Nanobody variants against a bacterial HEPN domain-containing protein

The nanobody covered a mostly helical surface of its target, a bacterial HEPN domain-containing protein. Two helical stretches and the loop between them presented a hydrophobic patch, bordered by glutamates, an arginine and a histidine.

Target sequence: MNPESHRRVAERIERSLAVCRDDDWEMQIEAAMLAGTHWANYALHRHGVSEHGADIVHTSMLVVNTLRKYSIVEPDVLRALGEIEELRPLFVRGDVEGGRAAARHALTLLQQIGERARRAG

Starting nanobody: QWQLVESGGGLVQAGGSLRLSCTASGRISSILLMGWYRQTAGNEREWVAYIFSFGTLIYADSVKGRFTISRDNAKNTVYLQMNSLKPEDTAVYYCAALVLDQGSRNNKEMTWSWGQGTPVTVSS

Folding the sequences together gives this model.
Amino acid sequence: MNPESHRRVAERIERSLAVCRDDDWEMQIEAAMLAGTHWANYALHRHGVSEHGADIVHTSMLVVNTLRKYSIVEPDVLRALGEIEELRPLFVRGDVEGGRAAARHALTLLQQIGERARRAG
Amino acid sequence: QWQLVESGGGLVQAGGSLRLSCTASGRISSILLMGWYRQTAGNEREWVAYIFSFGTLIYADSVKGRFTISRDNAKNTVYLQMNSLKPEDTAVYYCAALVLDQGSRNNKEMTWSWGQGTPVTVSS
Repeated sequence: MNPESHRRVAERIERSLAVCRDDDWEMQIEAAMLAGTHWANYALHRHGVSEHGADIVHTSMLVVNTLRKYSIVEPDVLRALGEIEELRPLFVRGDVEGGRAAARHALTLLQQIGERARRAG
Repeated sequence: QWQLVESGGGLVQAGGSLRLSCTASGRISSILLMGWYRQTAGNEREWVAYIFSFGTLIYADSVKGRFTISRDNAKNTVYLQMNSLKPEDTAVYYCAALVLDQGSRNNKEMTWSWGQGTPVTVSS
């Protein structure tokens, strides 16, 4: 997906997040993951380190050399996206208590990813 | 085969501070998070704070800004620093760990492990 398509989708998701209720933490975490993934791909495409046909779906699916290459260019983006990924099995697929606090943290991470990604390239 | 051991509970005046410790010992599986819960008589356990294996910290709204969770990885120890204590913080505090362990048919499962609890009393 080209960088501008990633940006448009990420921004659309962020607008939808602005109207989510606090008790929708599962959806907030999933949307933060999706928007964060689009921002990460936007940044990596703008840096020229990733091809438009080789988008990240989950950082946990990346081979070690690819993850290292991307982390050299955008270490904070990749770390923050990985943190959102780790919340999902606990608070979205699982039933661990504290989902609202976890979602607020995920949204903070998304904001950090978006701010950094907008400065890429 | 492994256990959580809490310490540091006691009696403290309102506005005071207390530090709880929780050490994981024995053969330890993959720990996904450690944290603290608390329980008052007649109520269910209430979540207080987590520290995740990836370093993230999150807090219940009732303690945010007053309590701090931290970890010493070399000692497998998690701490709860409780400042500006209120009578409403009076409870038995439980250390908890969520571990990824072998389930049936070689499937991995998330299971909770609990300490014995350490009582905290905050007097007015």

All structures and binding effects described here were computed rather than measured. Numbering runs sequentially along each chain, not by an antibody scheme.

At the start, the binder's CDR2 loop supplied most contacts, with Y50, F52 and I58 lying against the patch. Binder framework residue W47 packed against target E97, G98 and A101, and binder D61 formed a salt bridge with target R104. Every change was in the binder, and each mutant was compared with the parent sequence, meaning the best design up to that point.

Mutant 1. The changes were F to H at position 54 in CDR2 and M to R at position 110 in CDR3. The phenylalanine had rested on target E86, while the methionine grazed target P89, L90 and G94. Predicted affinity was about unchanged, and the parent sequence stayed. The histidine hydrogen-bonded to target E86 and the arginine to the backbone of target P89, perhaps only repaying the cost of displacing water.

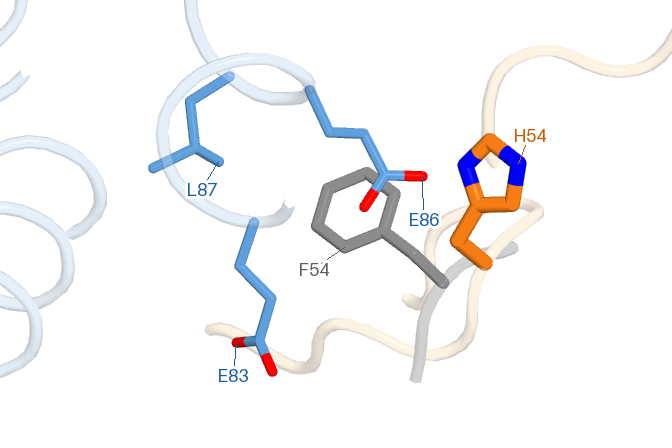
F to H at position 54 near target E83, E86 and L87, with the old side chain gray, the new one orange and target residues blue. Here and below, any dashes link polar atoms that lie close in one sampled model; only those that persist from model to model count as bonds in the text.

Mutant 2. CDR3 received M to S at position 110 and W to L at position 112. The methionine had made only glancing contacts, whereas the tryptophan lay against target V96. The result was a large predicted loss. No reliable binding pose emerged, possibly because the two smaller side chains removed needed hydrophobic surface.

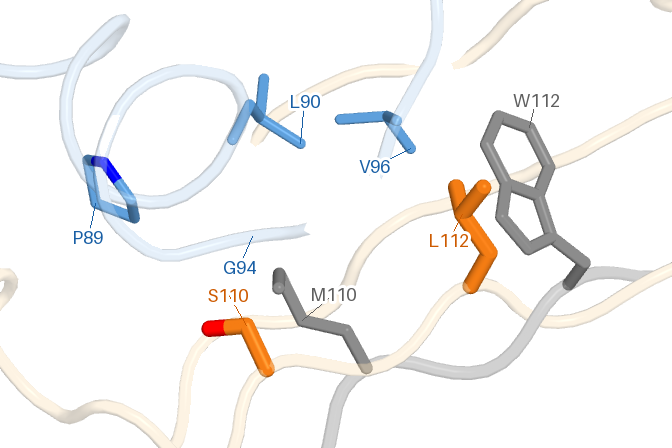
W to L at position 112 and M to S at position 110, near target P89, L90, G94 and V96.

Mutant 3. This mutant combined L to Y at position 33 in CDR1 with T to Y at position 56 in CDR2. The leucine had brushed target L90 and V96; the threonine had hydrogen-bonded to target E83 and touched target H105. Predicted affinity decreased sharply. The complex could not be modelled with confidence, and either bulky ring may have crowded the interface.

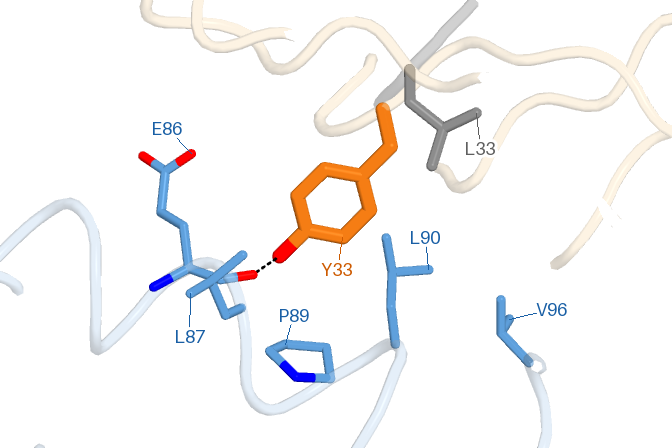
L to Y at position 33, near target E86, L90 and V96.

Mutant 4. CDR2 took F to W at position 52 and Y to F at position 59. Binder F52 had sat against target L87, L90 and F91, while binder Y59 scarcely reached target A101. The pair was predicted to weaken binding greatly. No dependable pose was found; tryptophan may have been too large for the site, though its effect was not isolated.

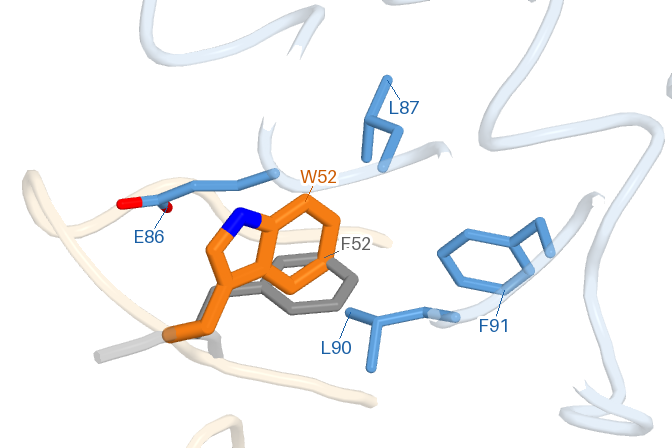
F to W at position 52, beside target E86, L87, L90 and F91.

Mutant 5. The only change was I to W at position 58, where the CDR2 isoleucine had packed against target A101, A102 and H105. A large predicted loss followed. The binder's placement became uncertain, suggesting that the space against this helix could not hold an indole ring.

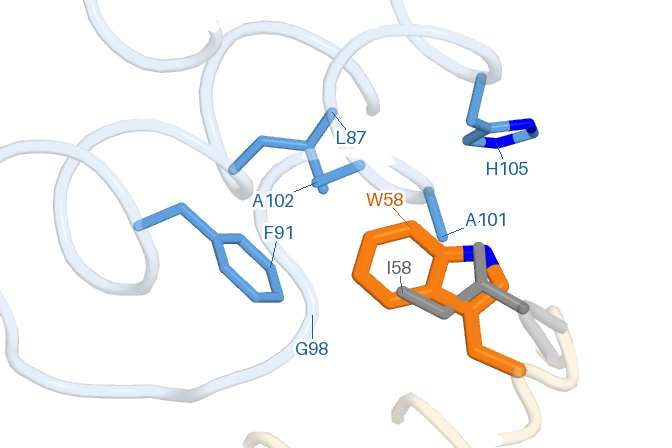
I to W at position 58, facing target F91, A101, A102 and H105.

Mutant 6. A single change, F to L at position 52, replaced the ring that touched target L87, L90 and F91. Predicted affinity increased, and this became the parent sequence. The leucine packed against target E86 and L90. Binder S53 and the backbone of binder F54 gained hydrogen bonds to target E86, and F54 also reached target G82. The smaller side chain probably let CDR2 settle closer while keeping a hydrophobic contact.

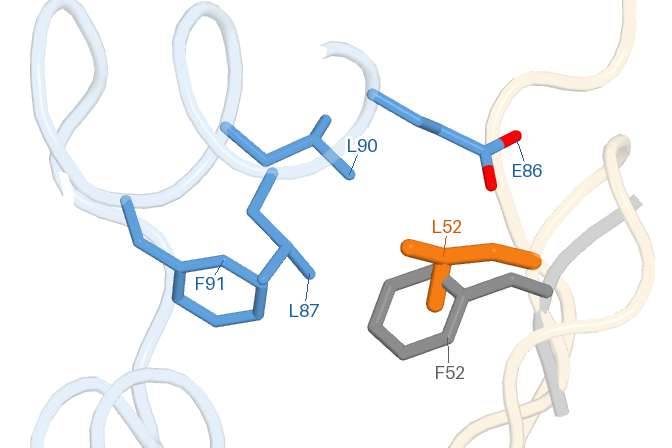
F to L at position 52, beside target E86, L87, L90 and F91.

Mutant 7. The changes were Y to L at position 50 and F to L at position 54. The tyrosine had covered target F91, V96 and E97 and hydrogen-bonded to the E97 backbone; the phenylalanine had lain along target R79, G82, E83 and E86. Predicted affinity decreased steeply. Binder L50 hardly reached the tyrosine's partners, binder L54 kept only target E86, and binder T56 lost a hydrogen bond to that glutamate. Losing the tyrosine's reach and hydroxyl plausibly mattered, although both changes removed contacts.

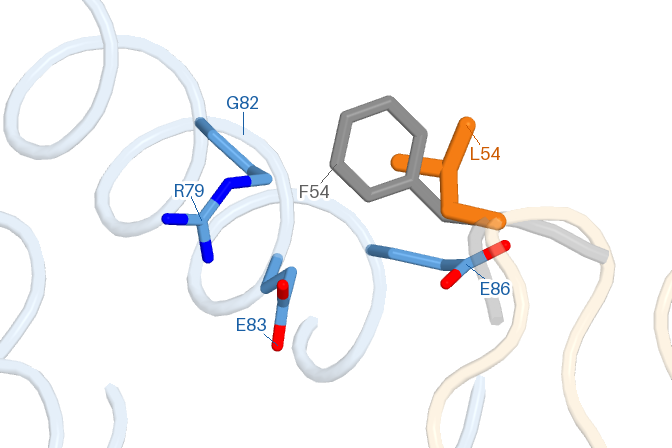
F to L at position 54, near target R79, G82, E83 and E86.

Mutant 8. Here L to R at position 52 replaced the leucine lying against target E86 and L90. This was predicted to weaken binding severely. No trustworthy pose resulted. Despite the nearby glutamate, a long, charged side chain probably fitted poorly in this largely hydrophobic spot.

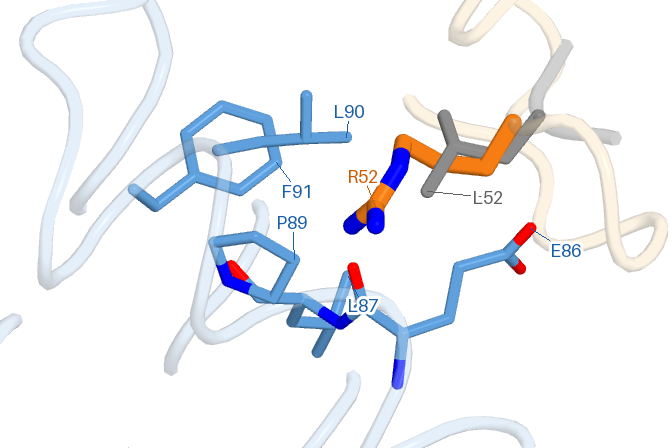
L to R at position 52, drawn on the parent's pose with target E86, L87, L90 and F91.

Mutant 9. In CDR3, L to Y at position 98 enlarged a residue that had only skimmed target L90 and V96. Predicted affinity stayed about level, so the change was not kept. The tyrosine packed against both residues, suggesting that there was room here but little reward for filling it.

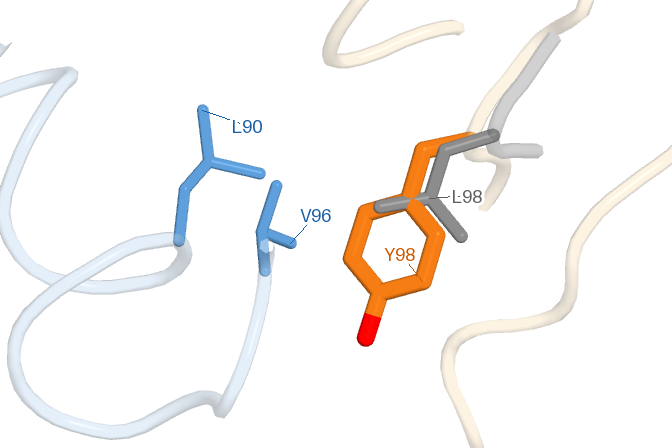
L to Y at position 98, beside target L90 and V96.

Mutant 10. This mutant paired L to F at position 33 with F to N at position 54. The leucine had lightly touched target L90 and V96, and binder F54 had lain along the target helix from R79 to E86. The predicted loss was large. No reliable pose was available to explain it, though mutant 3 had also placed a ring at position 33, hinting at limited room there.

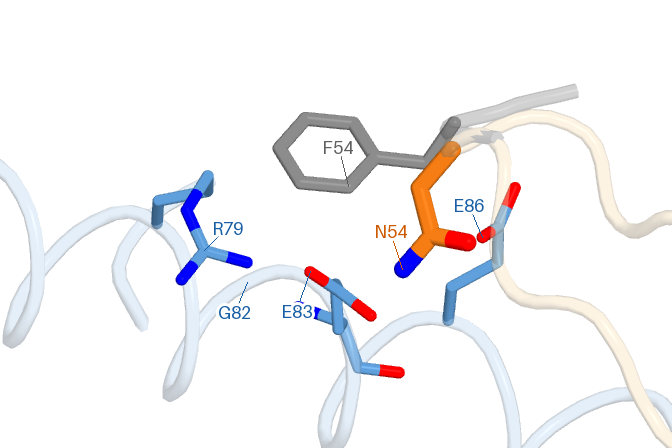
F to N at position 54, drawn on the parent's pose with target R79, G82, E83 and E86.

Mutant 11. The changes were I to L at position 58 and V to T at position 99. In this parent sequence the isoleucine touched target F91, A101 and A102, while the CDR3 valine had no consistent target contact. There was a predicted gain, and both changes were carried forward. The leucine met target F91, A102 and H105, the new threonine found no steady partner, and binder T56 lost its hydrogen bond to target E86. Leucine's branching may have suited the site better, but an indirect effect of position 99 could not be excluded.

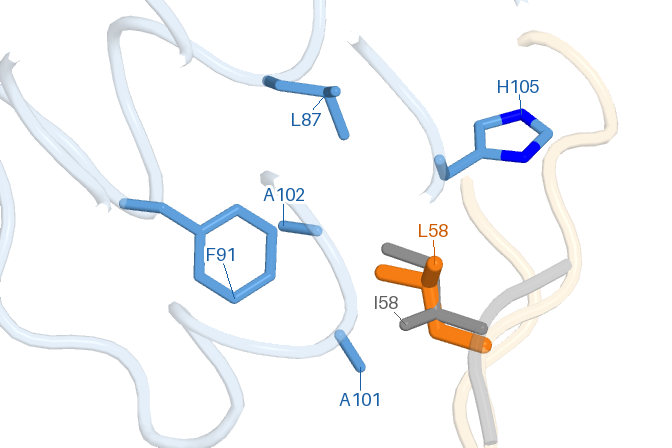
I to L at position 58, facing target F91, A101, A102 and H105.

Mutant 12. CDR2 received F to Y at position 54 and L to R at position 58. The phenylalanine had contacted target G82, E83 and E86, and the leucine target F91, A102 and H105. Predicted affinity decreased greatly. The pose was uncertain; burying a charge at position 58 seemed a likely cause, though the added hydroxyl could have contributed.

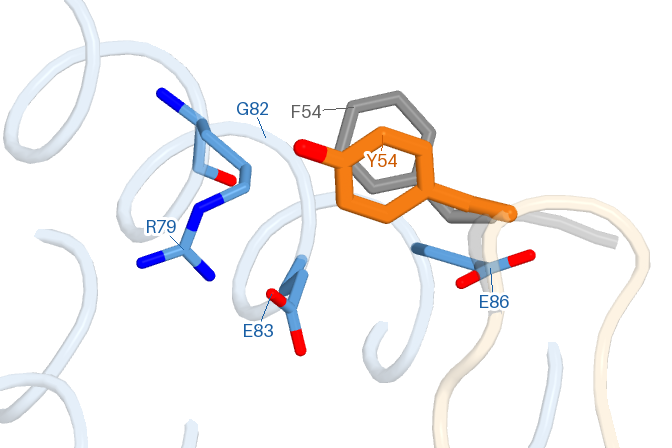
F to Y at position 54, drawn on the parent's pose with target R79, G82, E83 and E86.

Mutant 13. This mutant combined S to R at position 53 with F to S at position 54. Both old residues had backbone hydrogen bonds to target E86; the serine's side chain added another, and the ring touched target G82, E83 and E86. The pair was predicted to strengthen binding and entered the parent sequence. Both backbone bonds remained, binder S54 now supplied the side-chain bond, and binder T56 lost its bond to target E83. Arginine may have complemented the acidic surroundings, but no salt bridge appeared, and the contacts did not clearly explain the gain.

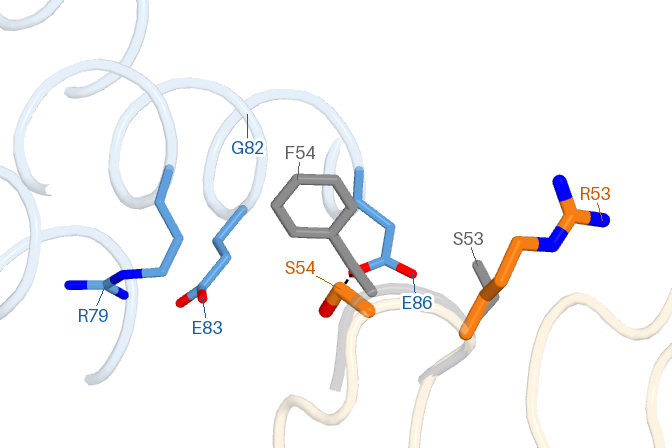
S to R at position 53 and F to S at position 54, near target R79, G82, E83 and E86.

Mutant 14. The changes were R to N at position 53 and L to V at position 58. The arginine's backbone had bonded to target E86, and the leucine had touched target F91, A102 and H105. Predicted affinity decreased. Asparagine preserved the backbone bond and binder M110 gained contact with target P89, but valine packed only against target A101. It was probably too short to replace leucine, though the lost charge may also have mattered.

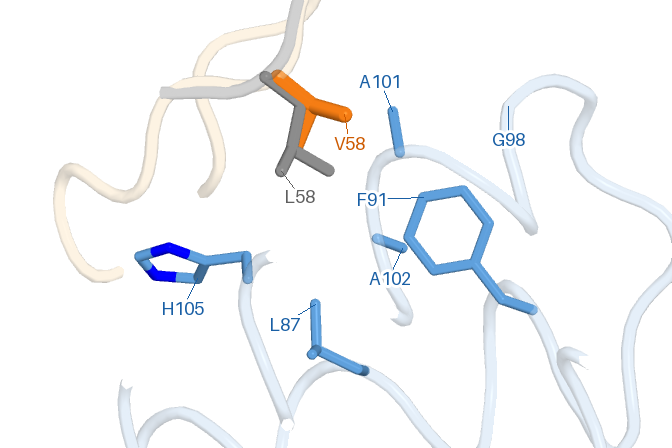
L to V at position 58, facing target F91, A101, A102 and H105.

Mutant 15. Here L to R at position 52 accompanied L to M at position 98. The first leucine had rested on target E86 and L90, while the second grazed target L90 and V96. The outcome was a large predicted loss. As in mutant 8, no dependable pose emerged, so the arginine alone could probably account for it.

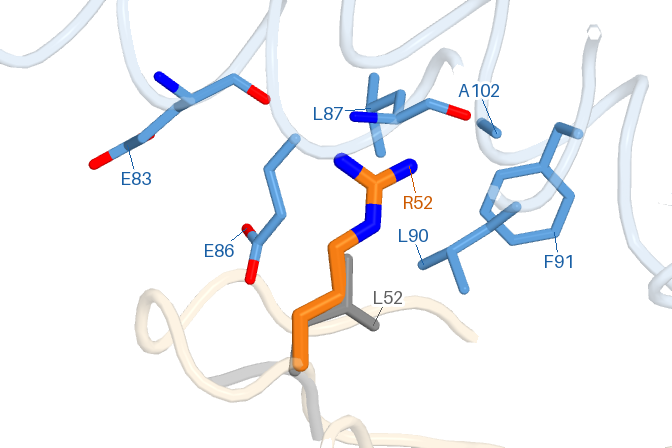
L to R at position 52, drawn on the parent's pose with target E83, E86, L87, L90 and F91.

Mutant 16. CDR2 took T to L at position 56 and L to M at position 58. Both old residues had touched target H105, and binder L58 also met target F91 and A102. The changes were predicted to weaken binding. Binder L56 kept contact with target H105, and the backbone of binder L57 gained a hydrogen bond to it, while the methionine lay against target F91, A101 and A102. The contacts offered no clear explanation, though ordering a flexible methionine may have carried a cost.

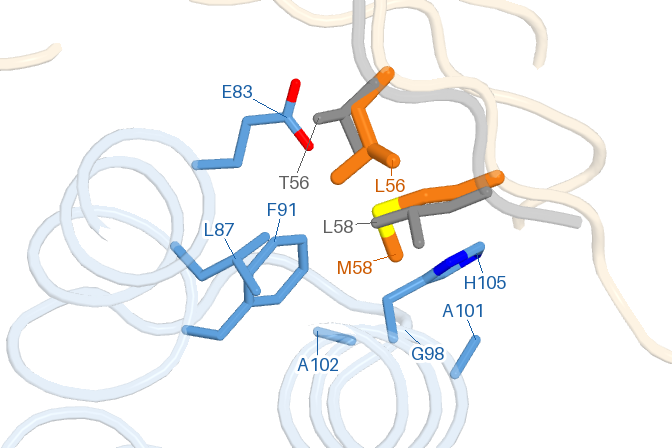
T to L at position 56 and L to M at position 58, near target F91, A101, A102 and H105.

Mutant 17. The changes were L to N at position 32 in CDR1 and R to H at position 53. The leucine had packed against target L90, and the arginine's backbone had bonded to target E86. Predicted affinity was essentially the same, and the parent sequence was retained. Histidine kept the backbone bond, asparagine merely brushed target E86, and binder L33 lost its packing on target L90. New contacts from binder L100 to target P89 and L90, and from binder M110 to target G94, may have compensated.

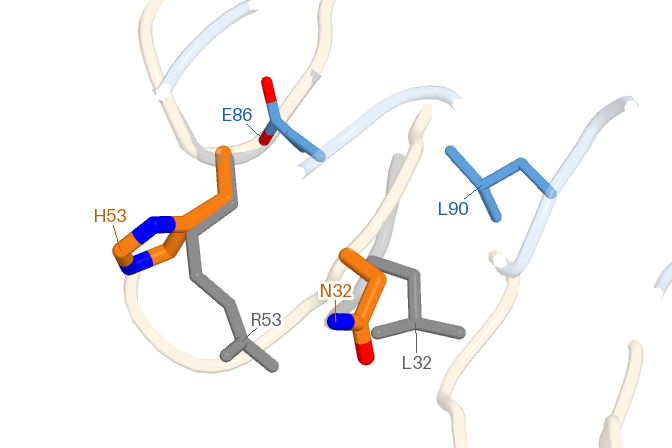
L to N at position 32 and R to H at position 53, near target E86 and L90.

The best design overall was mutant 13, with a large predicted gain over the start. It carried binder L52, R53, S54, L58 and T99.

Final nanobody: QWQLVESGGGLVQAGGSLRLSCTASGRISSILLMGWYRQTAGNEREWVAYILRSGTLLYADSVKGRFTISRDNAKNTVYLQMNSLKPEDTAVYYCAALTLDQGSRNNKEMTWSWGQGTPVTVSS

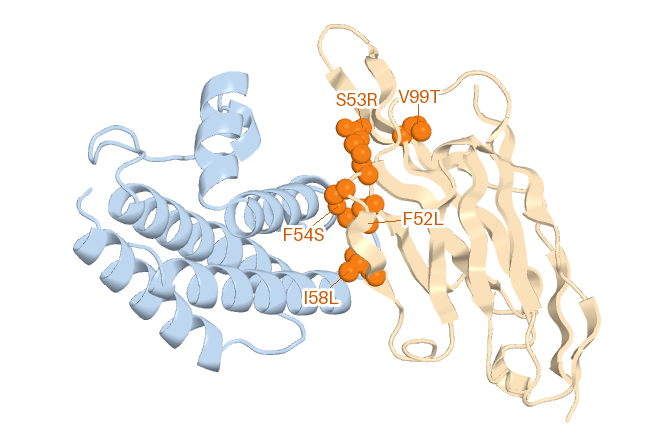
The whole final complex, with the target pale blue, the binder pale orange and side chains that differ from the start as orange spheres.

The predictions favored an interface carried by CDR2, with medium-sized hydrophobic side chains on the patch: binder L52 against target E86 and L90, and binder L58 against target F91, A102 and H105. At the acidic edge, they favored backbone hydrogen bonds from binder positions 53 and 54 to target E86, with serine at 54 adding its hydroxyl. The best design also kept aromatic binder residues W47, Y50 and W112 around the target loop, binder L32 and L33 on target L90, and the salt bridge from binder D61 to target R104.

The clearest things to avoid were arginine at position 52 and tryptophan at 58, each a large predicted loss on its own. With less certainty, because the changes came in pairs, the predictions also disfavored tryptophan at 52, aromatic rings at 33, arginine, valine or methionine at 58, and leucine in place of binder Y50 or W112.